A minibinder against a SAM-dependent methyltransferase, variant by variant

The surface that this binder covers is a mixed one. Two stretches of helix supply most of it, with loops around the edges and a little strand. Greasy patches lie beside several positively charged arginines, so a binder needs both nonpolar side chains and well-placed acids. The target is a SAM-dependent methyltransferase from Pseudomonadota, a member of a family of enzymes that move methyl groups from S-adenosylmethionine onto other molecules.

Target sequence: MPQDDLHHRDPRQLAPATQRNREPILAVLRQVLPHQGLVLEVASGSGEHAVHFAGAFPDLSFQPSDPDPAALASIDAWARTSTLPNLRPAIRLDTMAPRWPVTQADAILCINMIHISPWAATEGLIRHAAELLPAGGPLYLYGPYRQHDVPLAASNAVFDDSLRRRNPKWGLRELEAVAELARAAGFGEPQVTPMPANNLSVVFRKL

The binder is a 72-residue minibinder with three helices and a loop at its C-terminal end.

Starting binder sequence: DDDDDDEDSFEMQQLISDLREVLDAENDGEEDEEDEAVLEALQSLADAGDVRAFHIYFYDFLEKKNLFQYFV

Predicted structure:
Amino acid sequence: MPQDDLHHRDPRQLAPATQRNREPILAVLRQVLPHQGLVLEVASGSGEHAVHFAGAFPDLSFQPSDPDPAALASIDAWARTSTLPNLRPAIRLDTMAPRWPVTQADAILCINMIHISPWAATEGLIRHAAELLPAGGPLYLYGPYRQHDVPLAASNAVFDDSLRRRNPKWGLRELEAVAELARAAGFGEPQVTPMPANNLSVVFRKL
Amino acid sequence: DDDDDDEDSFEMQQLISDLREVLDAENDGEEDEEDEAVLEALQSLADAGDVRAFHIYFYDFLEKKNLFQYFV
């Protein structure tokens, strides 16, 4: 793309669901996040959550990340409009990579990645989170899930079908499968909070 | 059925509003008759409370227009 076109194109991506879910997510994060330290966000997408949460928690440092260069540009563009001293520049991070570019974190957030990625991405997320987090450190997940013996809401059933049509490796994950993977990696049982639009907040703590 | 599923109804209205916002940004102020017809069809499905049909139509349209990224 010619550089002249960049003067007319805003790199900020829109994620409309973020405007609706950021306050419900924030309410859970106020109960979950440590008082101070580094919060790593995996799959920050547009960056709108990172800006909102960094504004809400001035005593925490926020490290947004994404594997996609367009997302990295969007995150940094949103950050420039906010001038938050506790929001770091985005870093490239693919959960499936053998090594992450981060050597410590006091909390990890992952919003809406697990169902829009192969299962290996969830495996990588949980393995690395278990290595990075101190004892008691939270891994916060948000999104739609399947749960054993709970009927799947029609909206989530249709969404799951659309995901699998787009990529057969994508789809809503069973909460119990994610929880077993987390337990095997050294996390405790999840705290699960119902969220609007048939989503869940799922919090694991490193043992 | 008089059971109130306000979450589904609220979500469908929010998705219509979000889609309009995305379409306005994508069209840069140009009206598109197909887009308006789709928004009207979604509103009719939402008014009828047909949650499954609404979401099928919604995601099919997102795929057709390559807008799925805005709603994941």

On the target, the covered helices include P16, A17 and R20 in one stretch and A154, S155, V158, F159, S162, R165 and R166 in another. L14, N112, H115, I116, A197 and N198 lie in loops, and P196 in a strand. In the starting design, binder helix 1 placed E11 against A197, Q14 against R20, and D18 against P16 and in a salt bridge with R20. Helix 3 set R52, H55, I56 and Y59 around V158, while D60 paired with R165. In the loop, F68 met L163 and R166, and V72 met I116. All of these structures, and every outcome below, come from a prediction model rather than an experiment, and real binding may differ.

The first variant carried Q14N, a swap on binder helix 1. Relative to the starting design, predicted binding improved, and N14 was carried forward. Q14 had rested against the target's R20, and N14 did the same. Both side chains are polar and uncharged, so neither repels the arginine. The listed contact did not change, so it does not explain the gain; the shorter side chain may simply have fitted better.

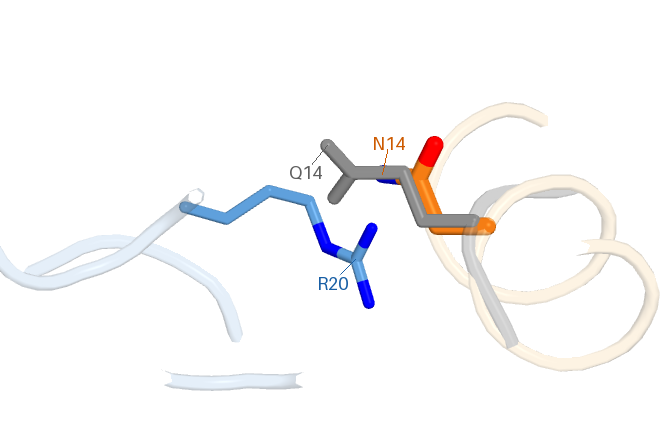
Close-up of Q14N, with the old side chain in gray, the new one in orange and the target's R20 in blue. Here and below, any dashes link polar atoms that lie close in one sampled model; the text follows the consensus of the predictions, so the two can differ.

Next came Y70H, in the binder's C-terminal loop. The interface with the target was plausibly about as stable as before, by the model's estimate, and the parent kept Y70. The tyrosine had packed against the target's L14. H70 instead made a hydrogen bond to the backbone of L14. One kind of contact replaced another at the same residue, which may be why little changed.

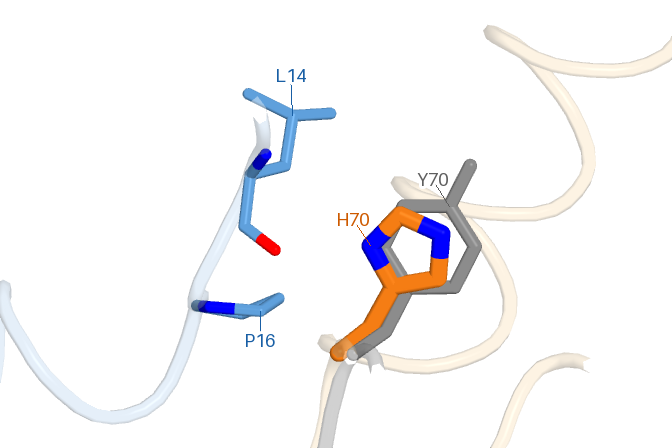
Close-up of Y70H beside the target's L14 and P16.

The next variant, F68S, swapped a large aromatic for a small polar residue in the same loop. With it in place, the computed verdict for binding was improvement, and S68 joined N14 in the parent. F68 had touched F159, L163 and R166 on the target; S68 kept only R166. Elsewhere, the binder's V72 gained contact with N112 and a hydrogen bond from its own backbone to H115. A smaller residue at 68 may have let the end of the loop settle closer, making up for the lost aromatic contact.

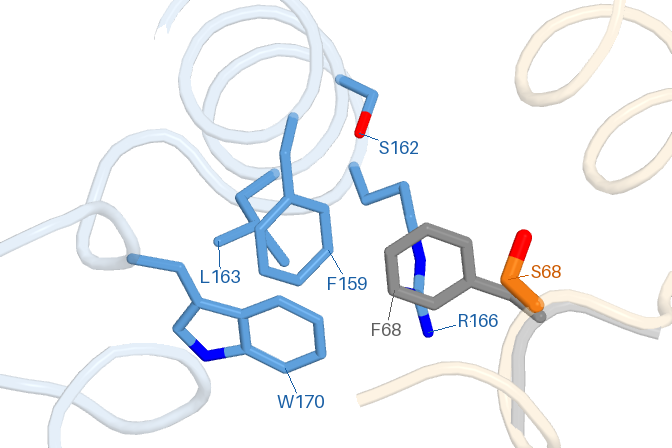
Close-up of F68S, with the target's F159, S162, L163, R166 and W170.

V72D then changed the binder's last residue. Binding to the target after this swap was reduced, tentatively but by a large margin in the prediction, so V72 stayed. In the parent, V72 packed against N112 and I116, and its backbone bonded to H115. With D72, the model could not settle on a reliable placement, so there are no new contacts to read. A likely reason is that a charged side chain is a poor partner for the greasy I116.

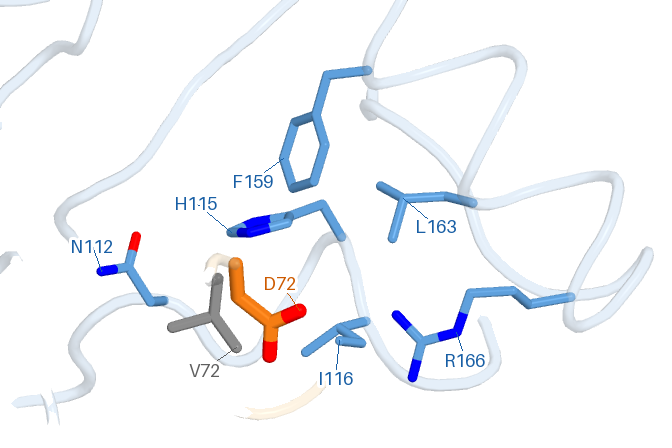
V72D laid onto the parent's pose, near the target's N112, H115, I116, F159, L163 and R166.

The following variant combined E11N and E21L on helix 1 with E33P on helix 2. Together they made predicted binding stronger, and all three were carried forward. N11 still packed against the target's A197, and L21 still packed against L14, as the glutamates had. Residue 33 had no steady contact with the target before or after. L21 offers L14 a nonpolar partner in place of a charged one, which may have helped, but the three swaps were never separated.

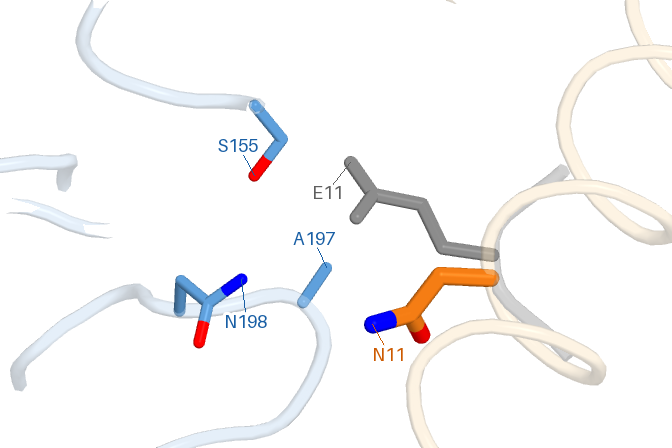
Close-up of E11N, with the target's S155, A197 and N198.

H55F was tried on helix 3. Relative to the parent, predicted binding deteriorated, and H55 was kept. Both the histidine and the phenylalanine packed against the target's S155 and V158, and the binder's E7 even gained a hydrogen bond to the backbone of N198. The contacts therefore do not account for the loss. One possibility is that the polarity of histidine, which phenylalanine lacks, matters next to S155.

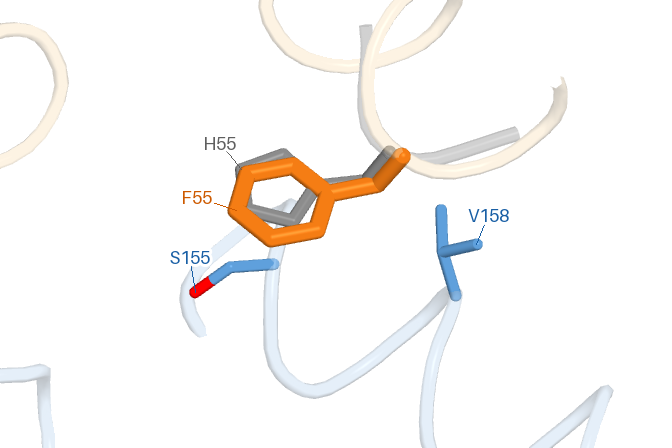
Close-up of H55F against the target's S155 and V158.

V72D was then tested again, now on the parent carrying N11, N14, L21, P33 and S68. The interface with the target was plausibly much less stable, as modelled, and V72 remained. The parent's valine still packed against N112 and I116, with its backbone bonded to H115, and again the aspartate version gave no dependable pose. The three swaps added since the earlier test had not made this charge tolerable.

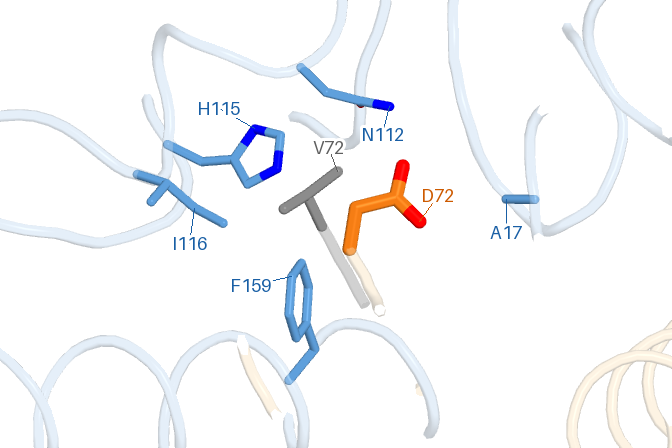
V72D laid onto the newer parent's pose, with the target's A17, N112, H115, I116 and F159.

H55N returned to helix 3. Once it was introduced, the computed verdict for binding was severe impairment, and the parent was unchanged. H55 had covered S155 and V158; with N55 the model gave no trustworthy position for the binder. Asparagine is polar like histidine but smaller and not aromatic. Set beside H55F, this suggests that position 55 may need both a ring and some polarity.

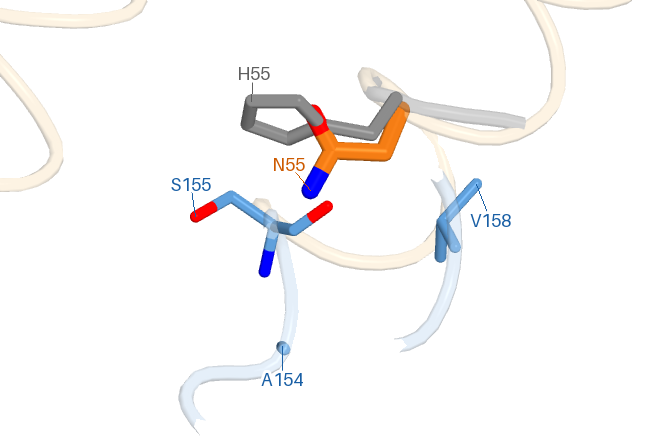
H55N laid onto the parent's pose, near the target's A154, S155 and V158.

N14S revisited helix 1. Binding to the target was about unchanged, tentatively, in the prediction, and N14 stayed in the parent. Both residues packed against the target's R20, and with S14 the binder's backbone also formed a hydrogen bond to R20. The extra bond brought no clear predicted benefit. Serine is small, polar and uncharged, so it probably suits the arginine about as well as asparagine does.

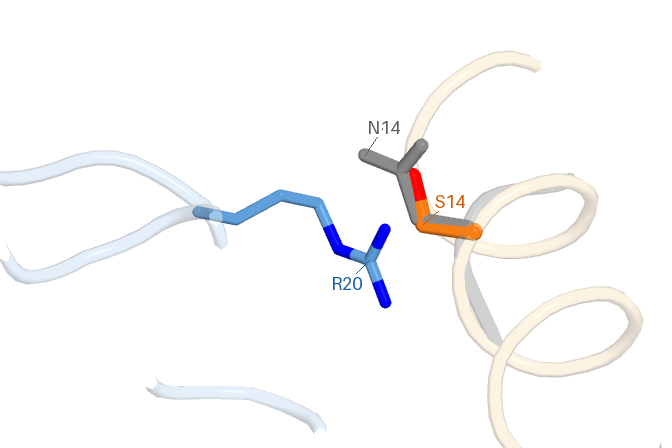
Close-up of N14S beside the target's R20.

The next variant joined H55F and I56K on helix 3 with V72D in the loop. The trio made predicted binding weaker, and none of it was kept. F55 held S155 and V158, but K56 made only slight contact with V158, where I56 had packed. This time D72 was placed with confidence: it touched I116, paired with R166 and kept the backbone bond to H115. E7 and E63 also gained hydrogen bonds, to the backbone of N198 and to S162. New polar contacts evidently did not rescue the prediction, though the swaps cannot be judged apart here.

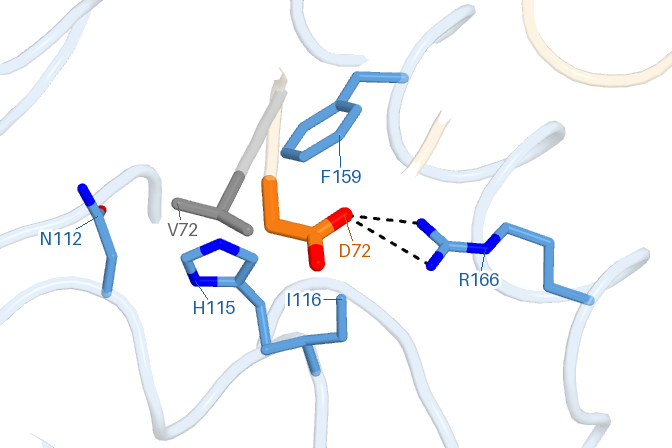
Close-up of V72D from the three-swap variant, with the target's N112, H115, I116, F159 and R166.

V72I made a gentler change at the same loop position. Relative to the parent, predicted binding persisted about unchanged, and V72 was retained. I72 kept every listed contact: N112, I116 and the backbone hydrogen bond to H115. Isoleucine is nonpolar and only slightly larger than valine, so it plausibly fills the same role.

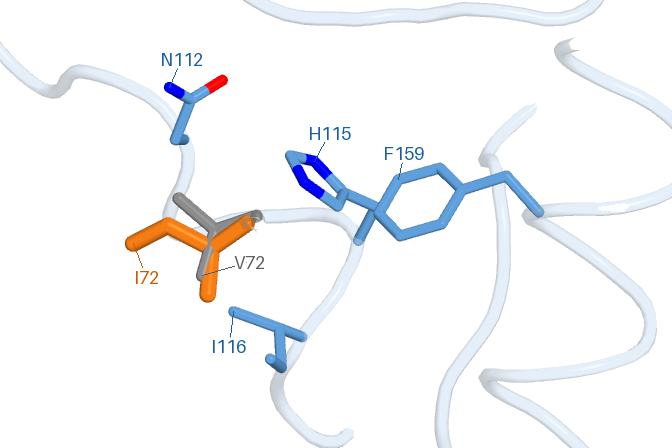
Close-up of V72I, with the target's N112, H115, I116 and F159.

Another variant combined N11Y and V22L on helix 1 with H55S on helix 3. The interface with the target was plausibly far less stable, according to the model, and the parent stood. Y11 moved from A197 to S155, L22 packed against P16, and S55 kept V158 but lost S155. V51 picked up S155, yet L21 and Y70 both lost L14, and Y59 lost V158. The wide loss of nonpolar contact fits the poor result, but no single swap can be blamed.

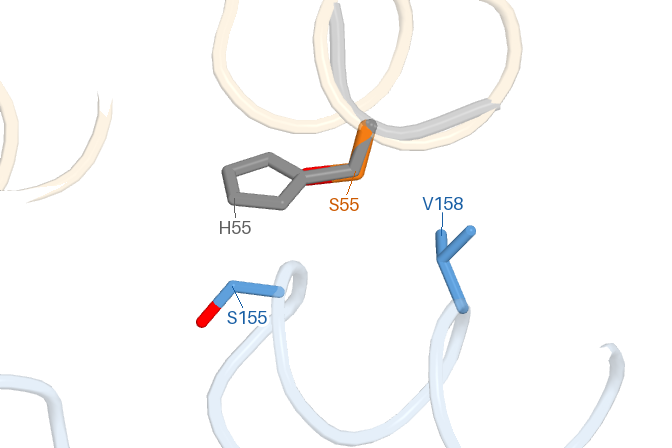
Close-up of H55S near the target's S155 and V158.

V22W on helix 1, I56L on helix 3 and V72T in the loop were then tried together. With all three introduced, the computed verdict for binding was impairment, and none was adopted. W22 packed against L14 and P16, which V22 had only grazed, but L21 lost its own contact with L14. L56 still covered V158. T72 kept the backbone bond to H115 but no longer packed against N112 or I116. Threonine's added polarity may suit I116 less well, though the other swaps could also have contributed.

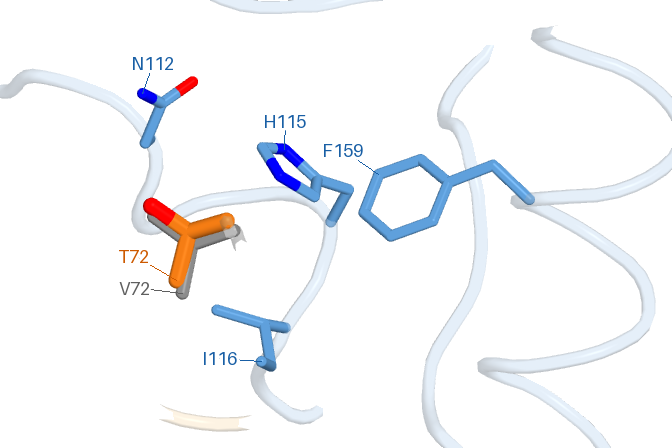
Close-up of V72T, with the target's N112, H115, I116 and F159.

The next variant held L21F on helix 1, with I56S and D60G on helix 3. Binding to the target was about unchanged, tentatively and only as predicted, so the parent kept all three original residues. F21 packed against L14 as L21 had. S56 had only a faint contact with V158, and G60 lost the salt bridge with R165. The model seemed to tolerate these losses, or something in the combination offset them; the contacts do not show which.

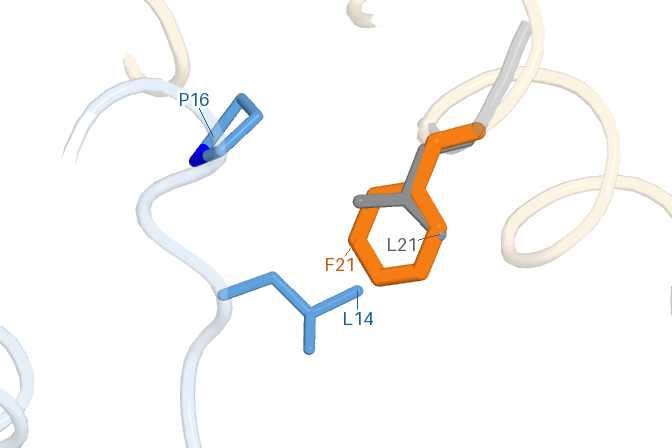
Close-up of L21F against the target's L14 and P16.

V38A on helix 2 was combined with Q69K and V72D in the loop. The set made predicted binding much weaker, and the parent was unchanged. No reliable pose emerged. In the parent, V38 had no steady target contact, Q69 only brushed R166, and V72 held N112, I116 and H115. V72D alone had already failed as badly on this parent, so it could account for the result. K69 would also bring a positive charge near R166, but its separate effect is unknown.

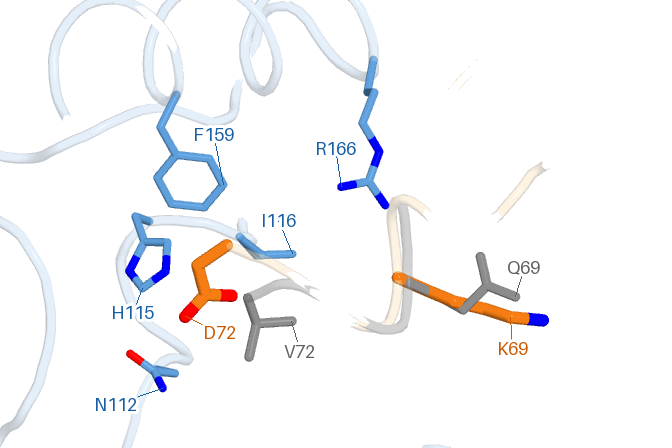
V72D and Q69K laid onto the parent's pose, near the target's N112, H115, I116, F159 and R166.

D18Y on helix 1 was then combined with V51F and Y59H on helix 3. Relative to the parent, predicted binding deteriorated sharply, and all three swaps were dropped. The model again offered no firm pose. D18 had packed against P16 and paired with R20, V51 had lightly touched A154 and S155, and Y59 had packed against V158, F159 and S162. D18Y removes the negative charge that faced R20, a plausible cost, but the three effects cannot be separated.

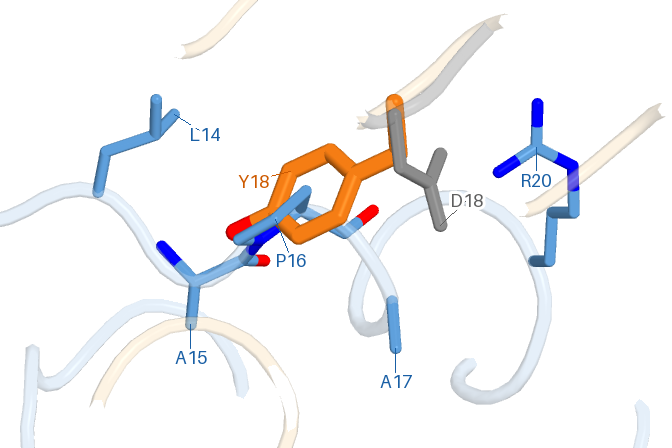
D18Y laid onto the parent's pose, with the target's L14, A15, P16, A17 and R20.

Y59R tested helix 3 with a single swap. The interface with the target was plausibly less stable, in the model's view, and Y59 was kept. R59 still packed against V158 and S162 and gained a salt bridge with the target's D161, but it lost F159. It also sat close to R165, which carries the same charge, and the binder's D60 lost its salt bridge with that arginine. The repulsion probably outweighed the new pairing.

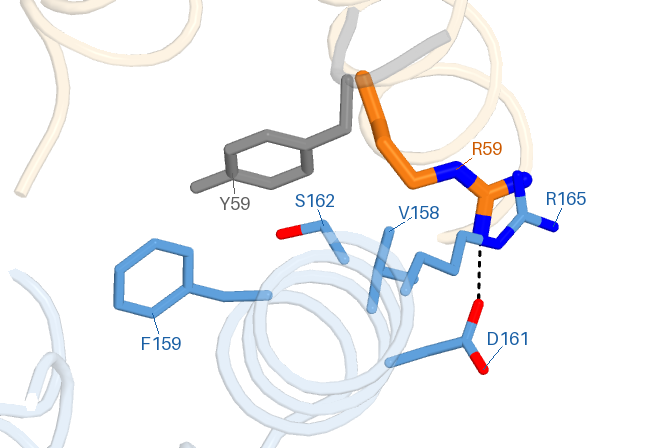
Close-up of Y59R, with the target's V158, F159, D161, S162 and R165.

N11M on helix 1, D60Q on helix 3 and V72L in the loop came as another set. With them introduced, the computed verdict for binding was impairment, and the parent was retained. M11 kept A197 and added S155. Q60 lost the salt bridge with R165, as expected for an uncharged side chain. L72 held I116 but lost N112 and the backbone bond to H115. Any of these losses might matter; the set does not say which.

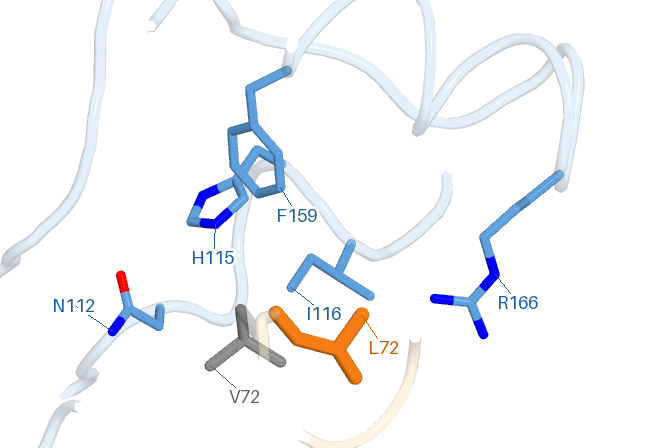
Close-up of V72L, with the target's N112, H115, I116, F159 and R166.

The best design overall was therefore the parent carrying E11N, Q14N, E21L, E33P and F68S, predicted to bind far better than the starting design.

Final binder sequence: DDDDDDEDSFNMQNLISDLRLVLDAENDGEEDPEDEAVLEALQSLADAGDVRAFHIYFYDFLEKKNLSQYFV

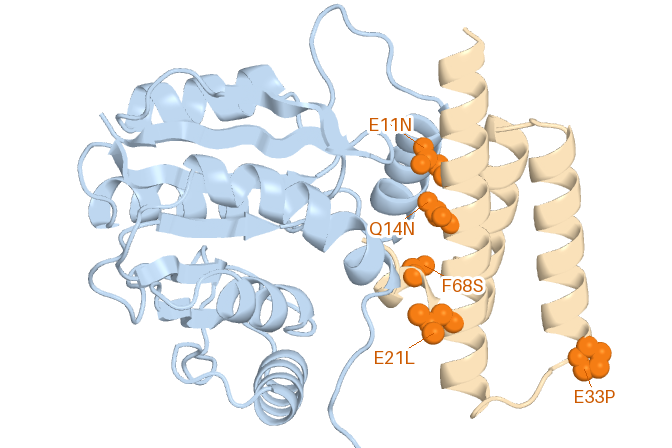
The whole final complex, with the target in pale blue, the binder in pale orange and the side chains that differ from the start as orange spheres.

What does this target want from a binder? The predictions favor a small, branched, nonpolar residue at binder position 72, facing N112 and I116: valine and isoleucine did about equally well, while aspartate alone was strongly disfavored. Threonine and leucine appeared only in weaker combinations. At 55, against S155 and V158, histidine is favored; phenylalanine was worse and asparagine much worse. At 59, the aromatic tyrosine suits V158, F159 and S162, and a positive charge near R165 is best avoided.

Near R20, a short polar residue at 14 and the acid at 18 look suitable, though D18 was only changed within a set. Near L14, a nonpolar residue at 21 is reasonable, with leucine and phenylalanine both acceptable in combinations, while Y70 could give way to histidine at little predicted cost. At 68, small serine was favored over bulky phenylalanine. Asparagine at 11, against A197, came in with a helpful set, so its own share is unknown. Position 56 beside V158 and the acid at 60 facing R165 are less certain: one combination weakened both contacts without a clear predicted loss. The broad lesson is to match the greasy patches with nonpolar side chains of the right size, offer acids to the arginines, and keep in mind that an added contact did not always bring a better prediction.